# A nanobody against Fumarase D, one replacement at a time

Target, Fumarase D from Enterobacteriaceae: MTNKAKQDEELYQEMCRVVGKVVLEMRDLGQEPKHVVIAGLLRTSLANKNIKRSELTTQAMERVVKALAPTQ

Starting nanobody (VHH): QVQLQESGGGLVQPGGSLRLSCAASGSISGIYSMGWYRQAPGKQREPVAISTDDGIAFYAEPVKGRFTISRDNAQNKVYLQMNSLKPEDTAVYYCWLRDRITGRESWGQGTQVTVSS

Backbone model:
């Protein structure tokens, strides 16, 4: 596996982990995991500068927001 | 065993602000959600704001835009900044922690928030 391919896989796995964590938490709270809600939650969390995250997690969250945001 | 201690509650006028803090101590390891629930007189305890271990935040609809949750994982603390407070925010606020693998929950003793003229 090339170095780039390894990095892409790590990023994609982290994206899946982020979405899964959000969906599981939303289910526990009785909320429906609509894609615009997930994107909004992540966008709000990214804007909170009091939260320390790894670069990988930050990049994954940013990619998930882009993937789930309305195209228009 | 995880123990939770709240602070920062009090009496405040409508439109005012309060900042709640909660410190977790004991055997704290693994993946935890932390946050705040509240219980008003005559009502059931309800979630207010919850943060995952990596800071993804969930807010109850009545508090969106007014309340902000934050975490300090190095100190095992969670905070709730409450702005633009309304009388309907009057409740006992409980710090809460849930181990995401085992499902075990820990609760603080609660801190009173009263919003009144």
């Amino acid at each position: 596996m090339t170095n780039k391919a390894k990095q892409d896989e790590e990023l994609y796995q982290e994206m899946c982990r982020v979405v899964g964590k959000v969906v599981l938490e939303m289910r526990d709270l009785g909320q429906e995991p609509k894609h615009v809600v997930i994107a909004g939650l992540l966008r709000t969390s990214l804007a909170n500068k009091n939260i320390k995250r790894s670069e990988l997690t930050t990049q994954a969250m940013e990619r998930v927001v882009k993937a789930l945001a309305p195209t228009q | 065993q995880v123990q939770l201690q709240e602070s920062g509650g009090g009496l405040v006028q409508p439109g005012g602000s309060l900042r709640l803090s909660c410190a977790a101590s004991g055997s704290i390891s693994g993946i935890y959600s932390m946050g705040w629930y509240r219980q008003a007189p005559g009502k059931q305890r309800e979630p207010v704001a919850i943060s995952t271990d990596d800071g993804i935040a969930f807010y109850a609809e009545p508090v969106k835009g007014r309340f902000t949750i934050s975490r300090d994982n190095a100190q095992n603390k969670v905070y709730l900044q409450m702005n633009s407070l309304k009388p309907e925010d009057t409740a006992v606020y409980y710090c809460w922690l849930r181990d995401r693998i085992t499902g075990r929950e820990s609760w603080g003793q609660g801190t009173q928030v009263t919003v009144s003229s």

The site was mostly helical. Along one stretch of the target, basic R17 and K21 gave way to acidic E25 and D28, with hydrophobic V22 and L29 among them. The nanobody's CDR2 lay across this surface and reached toward the target loop carrying N48 and R53, while CDR1 and CDR3 met the acidic patch. Residues are numbered sequentially along each chain, not by an antibody scheme.

All structures and effects on binding described here were computed, with each outcome reflecting how a structure prediction model rated the interface, and none was measured.

## CDR1 and CDR3 at the charged helix

The first variant, I to D at position 31, was predicted to leave binding about the same, so the starting sequence remained the working design. Binder I31 had made no consistent contact, and the aspartate only grazed target R17 and K21. The charges were complementary but probably too loosely engaged to matter, and elsewhere some backbone hydrogen bonds were exchanged for others.

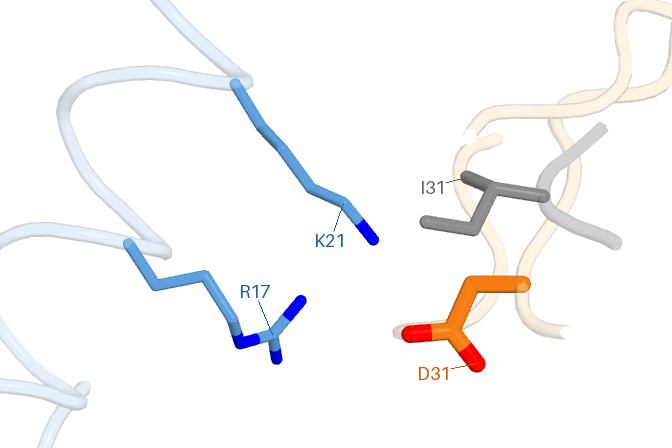
I to D at binder position 31, with the old side chain in gray, the new one in orange and target R17 and K21 in blue. Here and below, any dashes link polar atoms that lie close in one sampled model; the text follows the consensus of the predictions, so the two can differ.

Replacing R with V at position 100 was predicted to weaken binding. The arginine had formed salt bridges with target E25 and D28, whereas the valine could not be placed reliably. A short hydrocarbon side chain offers neither charge nor a hydrogen bond to carboxylates, which may explain the loss.

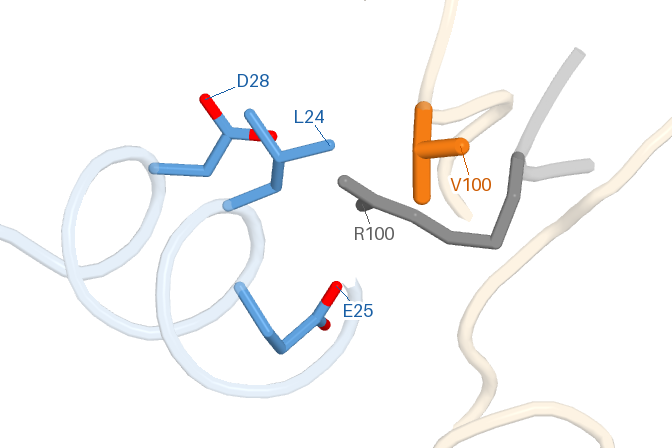
R to V at binder position 100, beside target L24, E25 and D28.

R to K at position 98 made no appreciable difference to predicted binding and was not kept. Lysine preserved the arginine's salt bridge with target D28 and also rested against that residue. Either positive side chain seemed able to serve here.

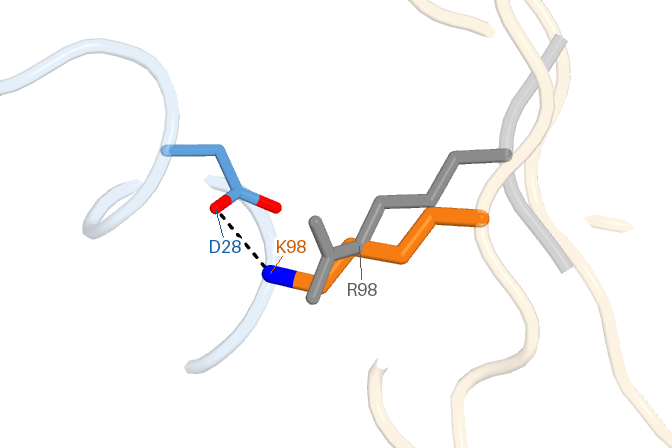
R to K at binder position 98, with target D28.

Weaker binding was predicted for S to R at position 33. The serine had donated a hydrogen bond to target E25, and the model found no dependable arrangement for the arginine. Although a positive charge might seem suited to the acidic patch, there may have been room only for a small side chain.

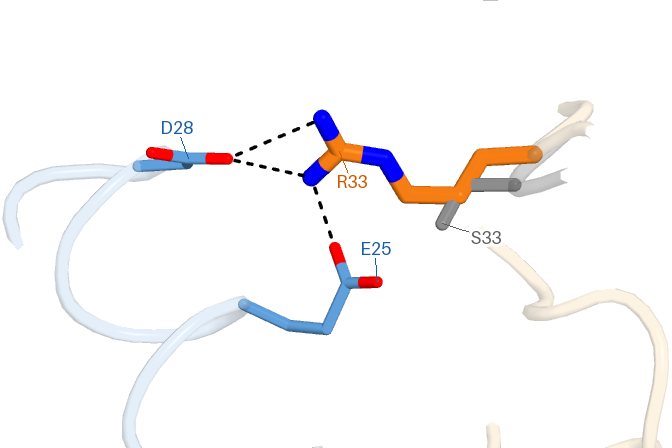
S to R at binder position 33, near target E25 and D28.

With R to H at position 100, predicted binding held roughly level, and the working design kept its arginine. The salt bridges to target E25 and D28 gave way to a hydrogen bond with E25. Elsewhere, binder Y59 gained a hydrogen bond to target N48 and binder W96 met target D28, while CDR2 lost some packing. Set against valine, histidine suggested that a polar link to E25 could stand in for the charge in this background.

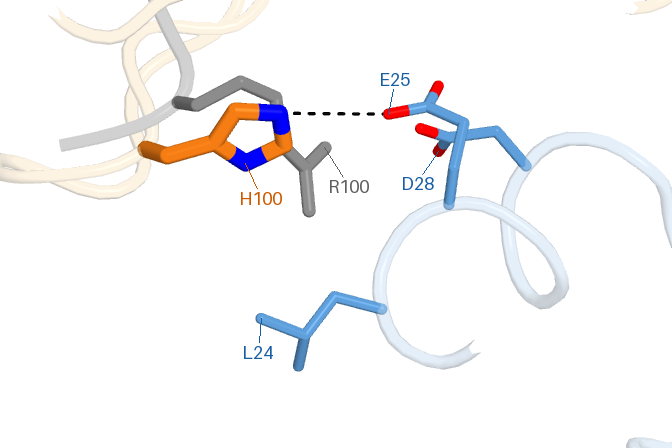
R to H at binder position 100, shown with target L24, E25 and D28.

## CDR2 across the helical face

F to I at position 58 was predicted to strengthen binding, and this variant became the working design. The phenylalanine had touched target V22, E25, M26, L29 and L41, of which isoleucine kept E25, L29 and L41. Meanwhile binder Y37 gained a hydrogen bond to the backbone of target D28, and binder I50 and W96 packed against that same residue, although binder D54 lost a backbone hydrogen bond to target R53. The smaller hydrophobic side chain may have let its neighbors settle closer to the helix.

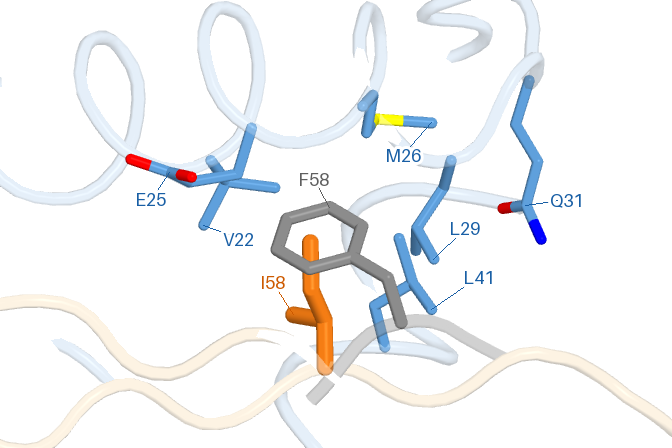
F to I at binder position 58, among target V22, E25, M26, L29, Q31 and L41.

A large loss of predicted binding followed D to T at position 54. The aspartate had lain against target K21 and formed a salt bridge with it, despite sitting near the like charge of target E14. Threonine had no trustworthy placement. The attraction to lysine was probably worth more than any relief from that repulsion.

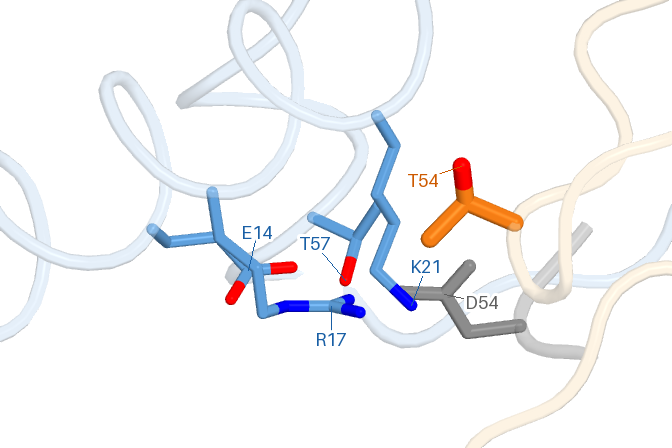
D to T at binder position 54, with target E14, R17, K21 and T57.

The conservative replacement of I with V at position 56 was predicted to weaken binding. Isoleucine had nestled among target V18, K21, V22 and M61, and the valine's position was uncertain. Being one carbon smaller, it may have underfilled this largely hydrophobic hollow.

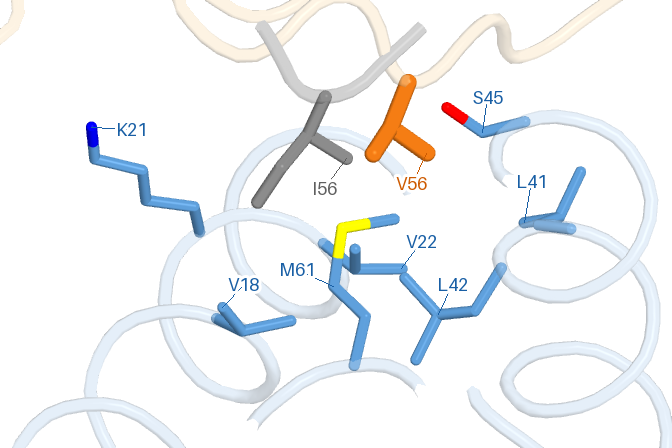
I to V at binder position 56, amid target residues including V18, K21, V22 and M61.

## The loops around target K21 and E25

I to D at position 31, now made alongside binder I58, again left predicted binding essentially unchanged and was set aside. Where isoleucine had no lasting contact, aspartate this time formed a salt bridge with target K21. However, binder Y37 and I50 lost their contacts with target D28, while CDR2 gained backbone hydrogen bonds. The gains and losses may have cancelled.

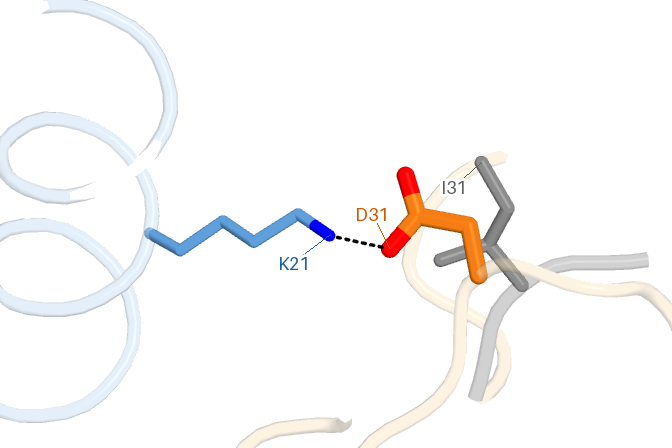
I to D at binder position 31, next to target K21.

S to K at position 33 was predicted to weaken binding severely. In place of serine and its hydrogen bond to target E25 stood a lysine that the model could not position with confidence. Together with the arginine result, this suggested that a long basic side chain fitted poorly here, however attractive the nearby acids.

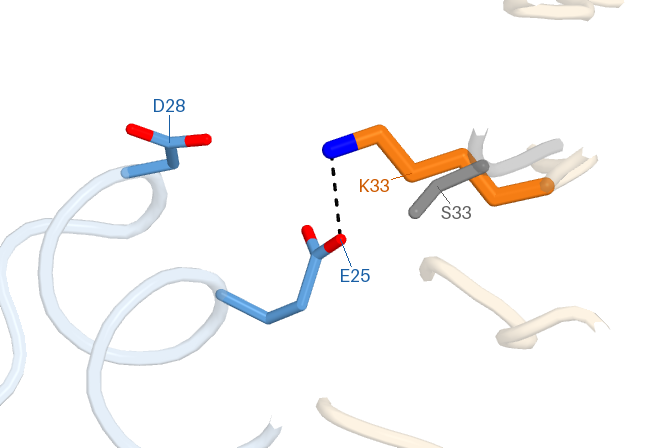
S to K at binder position 33, with target E25 and D28.

For R to W at position 100, the prediction was about the same binding, and arginine stayed. Tryptophan traded the salt bridges with target E25 and D28 for packing against L24 and E25 and a hydrogen bond to E25. Like histidine, it has a ring NH that can donate to a carboxylate, which may have helped offset the lost charge.

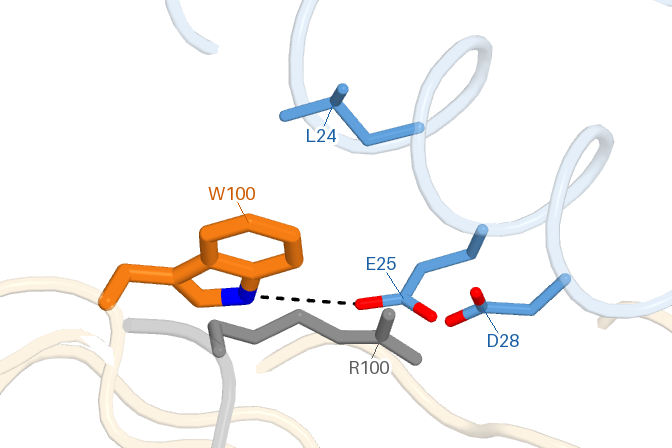
R to W at binder position 100, alongside target L24, E25 and D28.

## The target loop and the acidic patch

G to Y at position 55 was predicted to strengthen binding greatly, and it joined I58 in the working design. Glycine had offered only a backbone hydrogen bond to target R53. Tyrosine kept that bond, added a backbone hydrogen bond to target N50 and lay against target K52 and R53, while binder I56 gained contact with target T57. An aromatic ring can rest along the long side chains of lysine and arginine, so it plausibly covered loop surface that glycine had left bare.

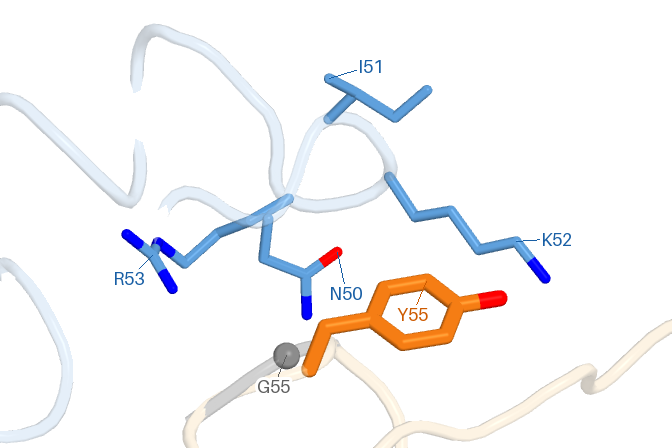
G to Y at binder position 55, by target N50, I51, K52 and R53.

When R to W at position 100 was repeated in this background, it was predicted to weaken binding sharply. As before, the salt bridges were replaced by packing against target L24 and E25 and a hydrogen bond to E25. Binder Y37 and T52 lost contacts with the helix on both occasions, and this time binder I50 also parted from target D28. Such similar contacts did not explain the much larger penalty, but the result showed that a replacement tolerated in one design could be costly in the next.

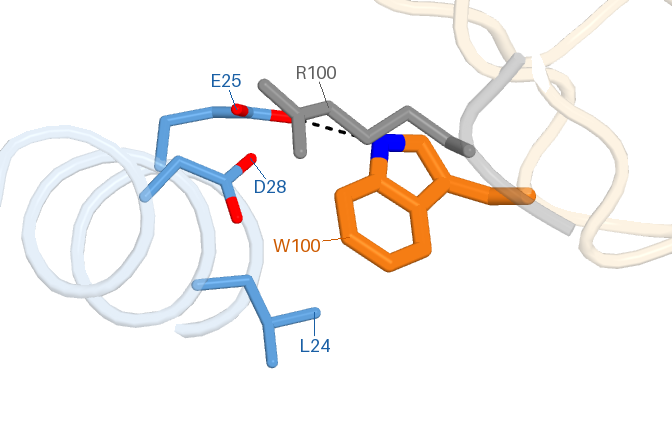
R to W at binder position 100, with target L24, E25 and D28 drawn.

R to Y at position 98 also gave far weaker predicted binding. Arginine had packed against target D28 and formed a salt bridge with it, and no reliable geometry emerged for tyrosine. Since lysine had been tolerated, the likely requirement was a positive charge on a flexible side chain.

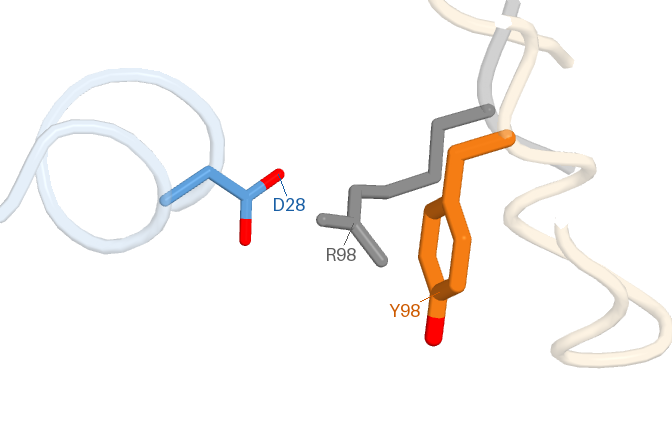
R to Y at binder position 98, near target D28.

## The middle of the site and its flanks

Predicted binding fell steeply with T to F at position 52. Phenylalanine touched target K21 and E25, just as threonine had. Nearby, though, binder D54 lost its salt bridge with target R17 and its packing against target K21, along with its unfavorable approach to target E14. The bulky ring may have pushed this part of CDR2 out of position.

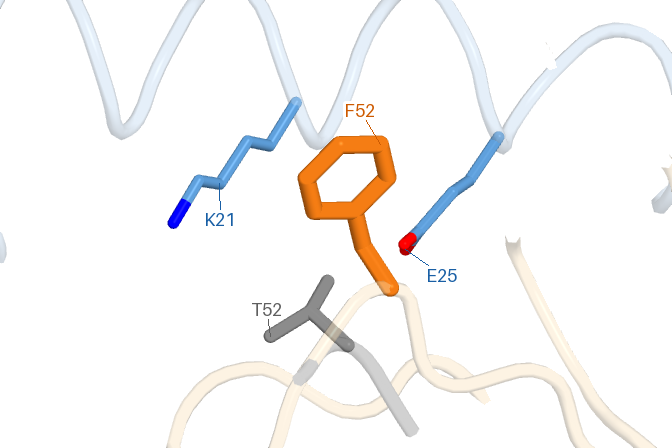
T to F at binder position 52, beside target K21 and E25.

T to L at position 52 was likewise predicted to weaken binding greatly. Threonine had fitted against target K21 and E25, but the leucine variant was too uncertain for its contacts to be read. With an aromatic and an aliphatic replacement both faring badly, limited space seemed a reasonable explanation, though the loss of the hydroxyl could also have mattered.

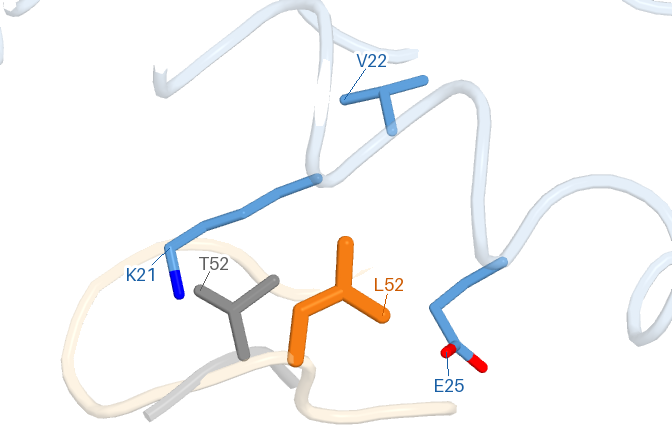
T to L at binder position 52, with target K21 and E25.

Reversing the charge, R to D at position 100, brought a large drop in predicted binding. The aspartate found a salt bridge with target K21, but it gave up those with target E25 and D28 and put a negative charge close to E25. Binder Y37 and I50 also let go of target D28. The new pairing apparently could not pay for placing an acid beside the acidic patch.

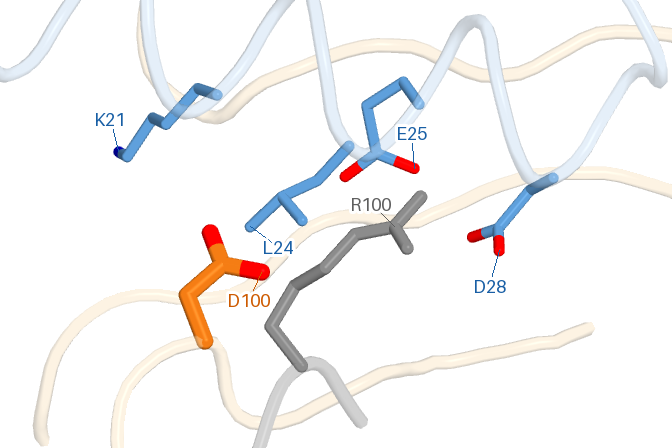
R to D at binder position 100, among target K21, L24, E25 and D28.

Y to S at position 59 was predicted to weaken binding, so the tyrosine stayed. It had leaned on target T44 and hydrogen bonded to target N48, whereas serine only brushed target L29, Q31 and L41. Serine retained a hydroxyl but presumably lacked the reach and surface of the ring.

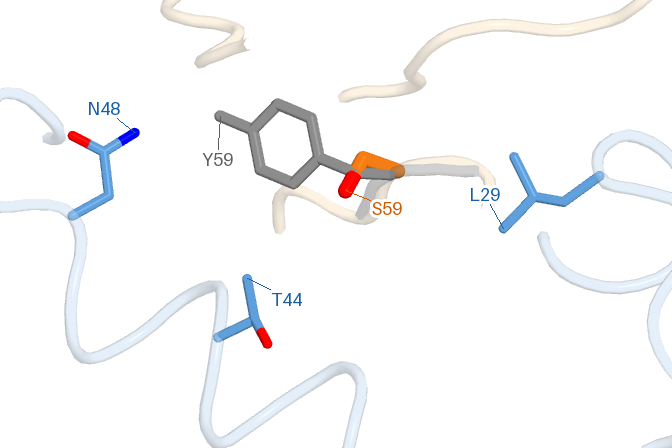
Y to S at binder position 59, shown with target L29, T44 and N48.

I to L at position 58 was predicted to strengthen binding and was carried into the working design. Leucine packed against target E25, L29 and L41, as isoleucine had. Elsewhere contacts were only lost: binder I50 with target E25, binder T52 with target K21, and the backbone hydrogen bond between binder Y55 and target R53. The contacts therefore did not account for the gain, though leucine's different branching may have fitted the surface more comfortably.

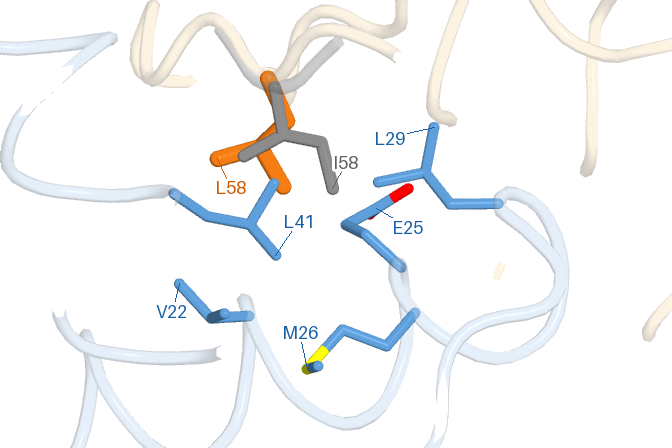
I to L at binder position 58, amid target V22, E25, M26, L29 and L41.

## The whole interface

The best design overall carried G to Y at position 55 and F to L at position 58, the latter by way of isoleucine. It was predicted to bind far more strongly than the starting nanobody, and its interface was modelled with confidence.

Final nanobody: QVQLQESGGGLVQPGGSLRLSCAASGSISGIYSMGWYRQAPGKQREPVAISTDDYIALYAEPVKGRFTISRDNAQNKVYLQMNSLKPEDTAVYYCWLRDRITGRESWGQGTQVTVSS

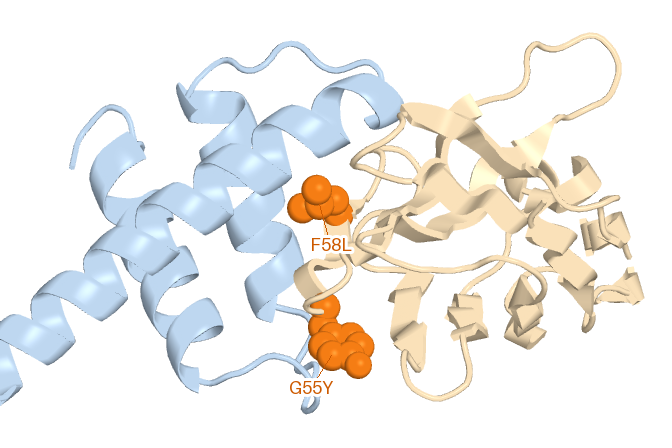
The final complex, with the target in pale blue, the binder in pale orange and the side chains that differ from the start as orange spheres.

The predictions favored a binder whose CDR2 carried most of the interface. That meant tyrosine at position 55 against the target's K52 and R53 loop, and an aliphatic residue at position 58 against target L29 and L41, with leucine the best of those tried. They also favored keeping isoleucine at 56 by target V18 and M61, aspartate at 54 for target R17 and K21, and tyrosine at 59 to reach target T44 and N48.

At the target's acidic E25 and D28, the predictions favored a small hydrogen bond donor at binder position 33, arginine or lysine at 98, and arginine at 100. Histidine and tryptophan at 100 were tolerated in earlier designs, but tryptophan was costly once binder Y55 was present. The changes to avoid were long basic residues at 33, larger hydrophobic ones in place of threonine at 52, shorter side chains at 56 or 59, loss of charge at 54 or 98, and valine or aspartate at 100. An added acid at binder position 31 brought no predicted benefit, even when it formed a salt bridge.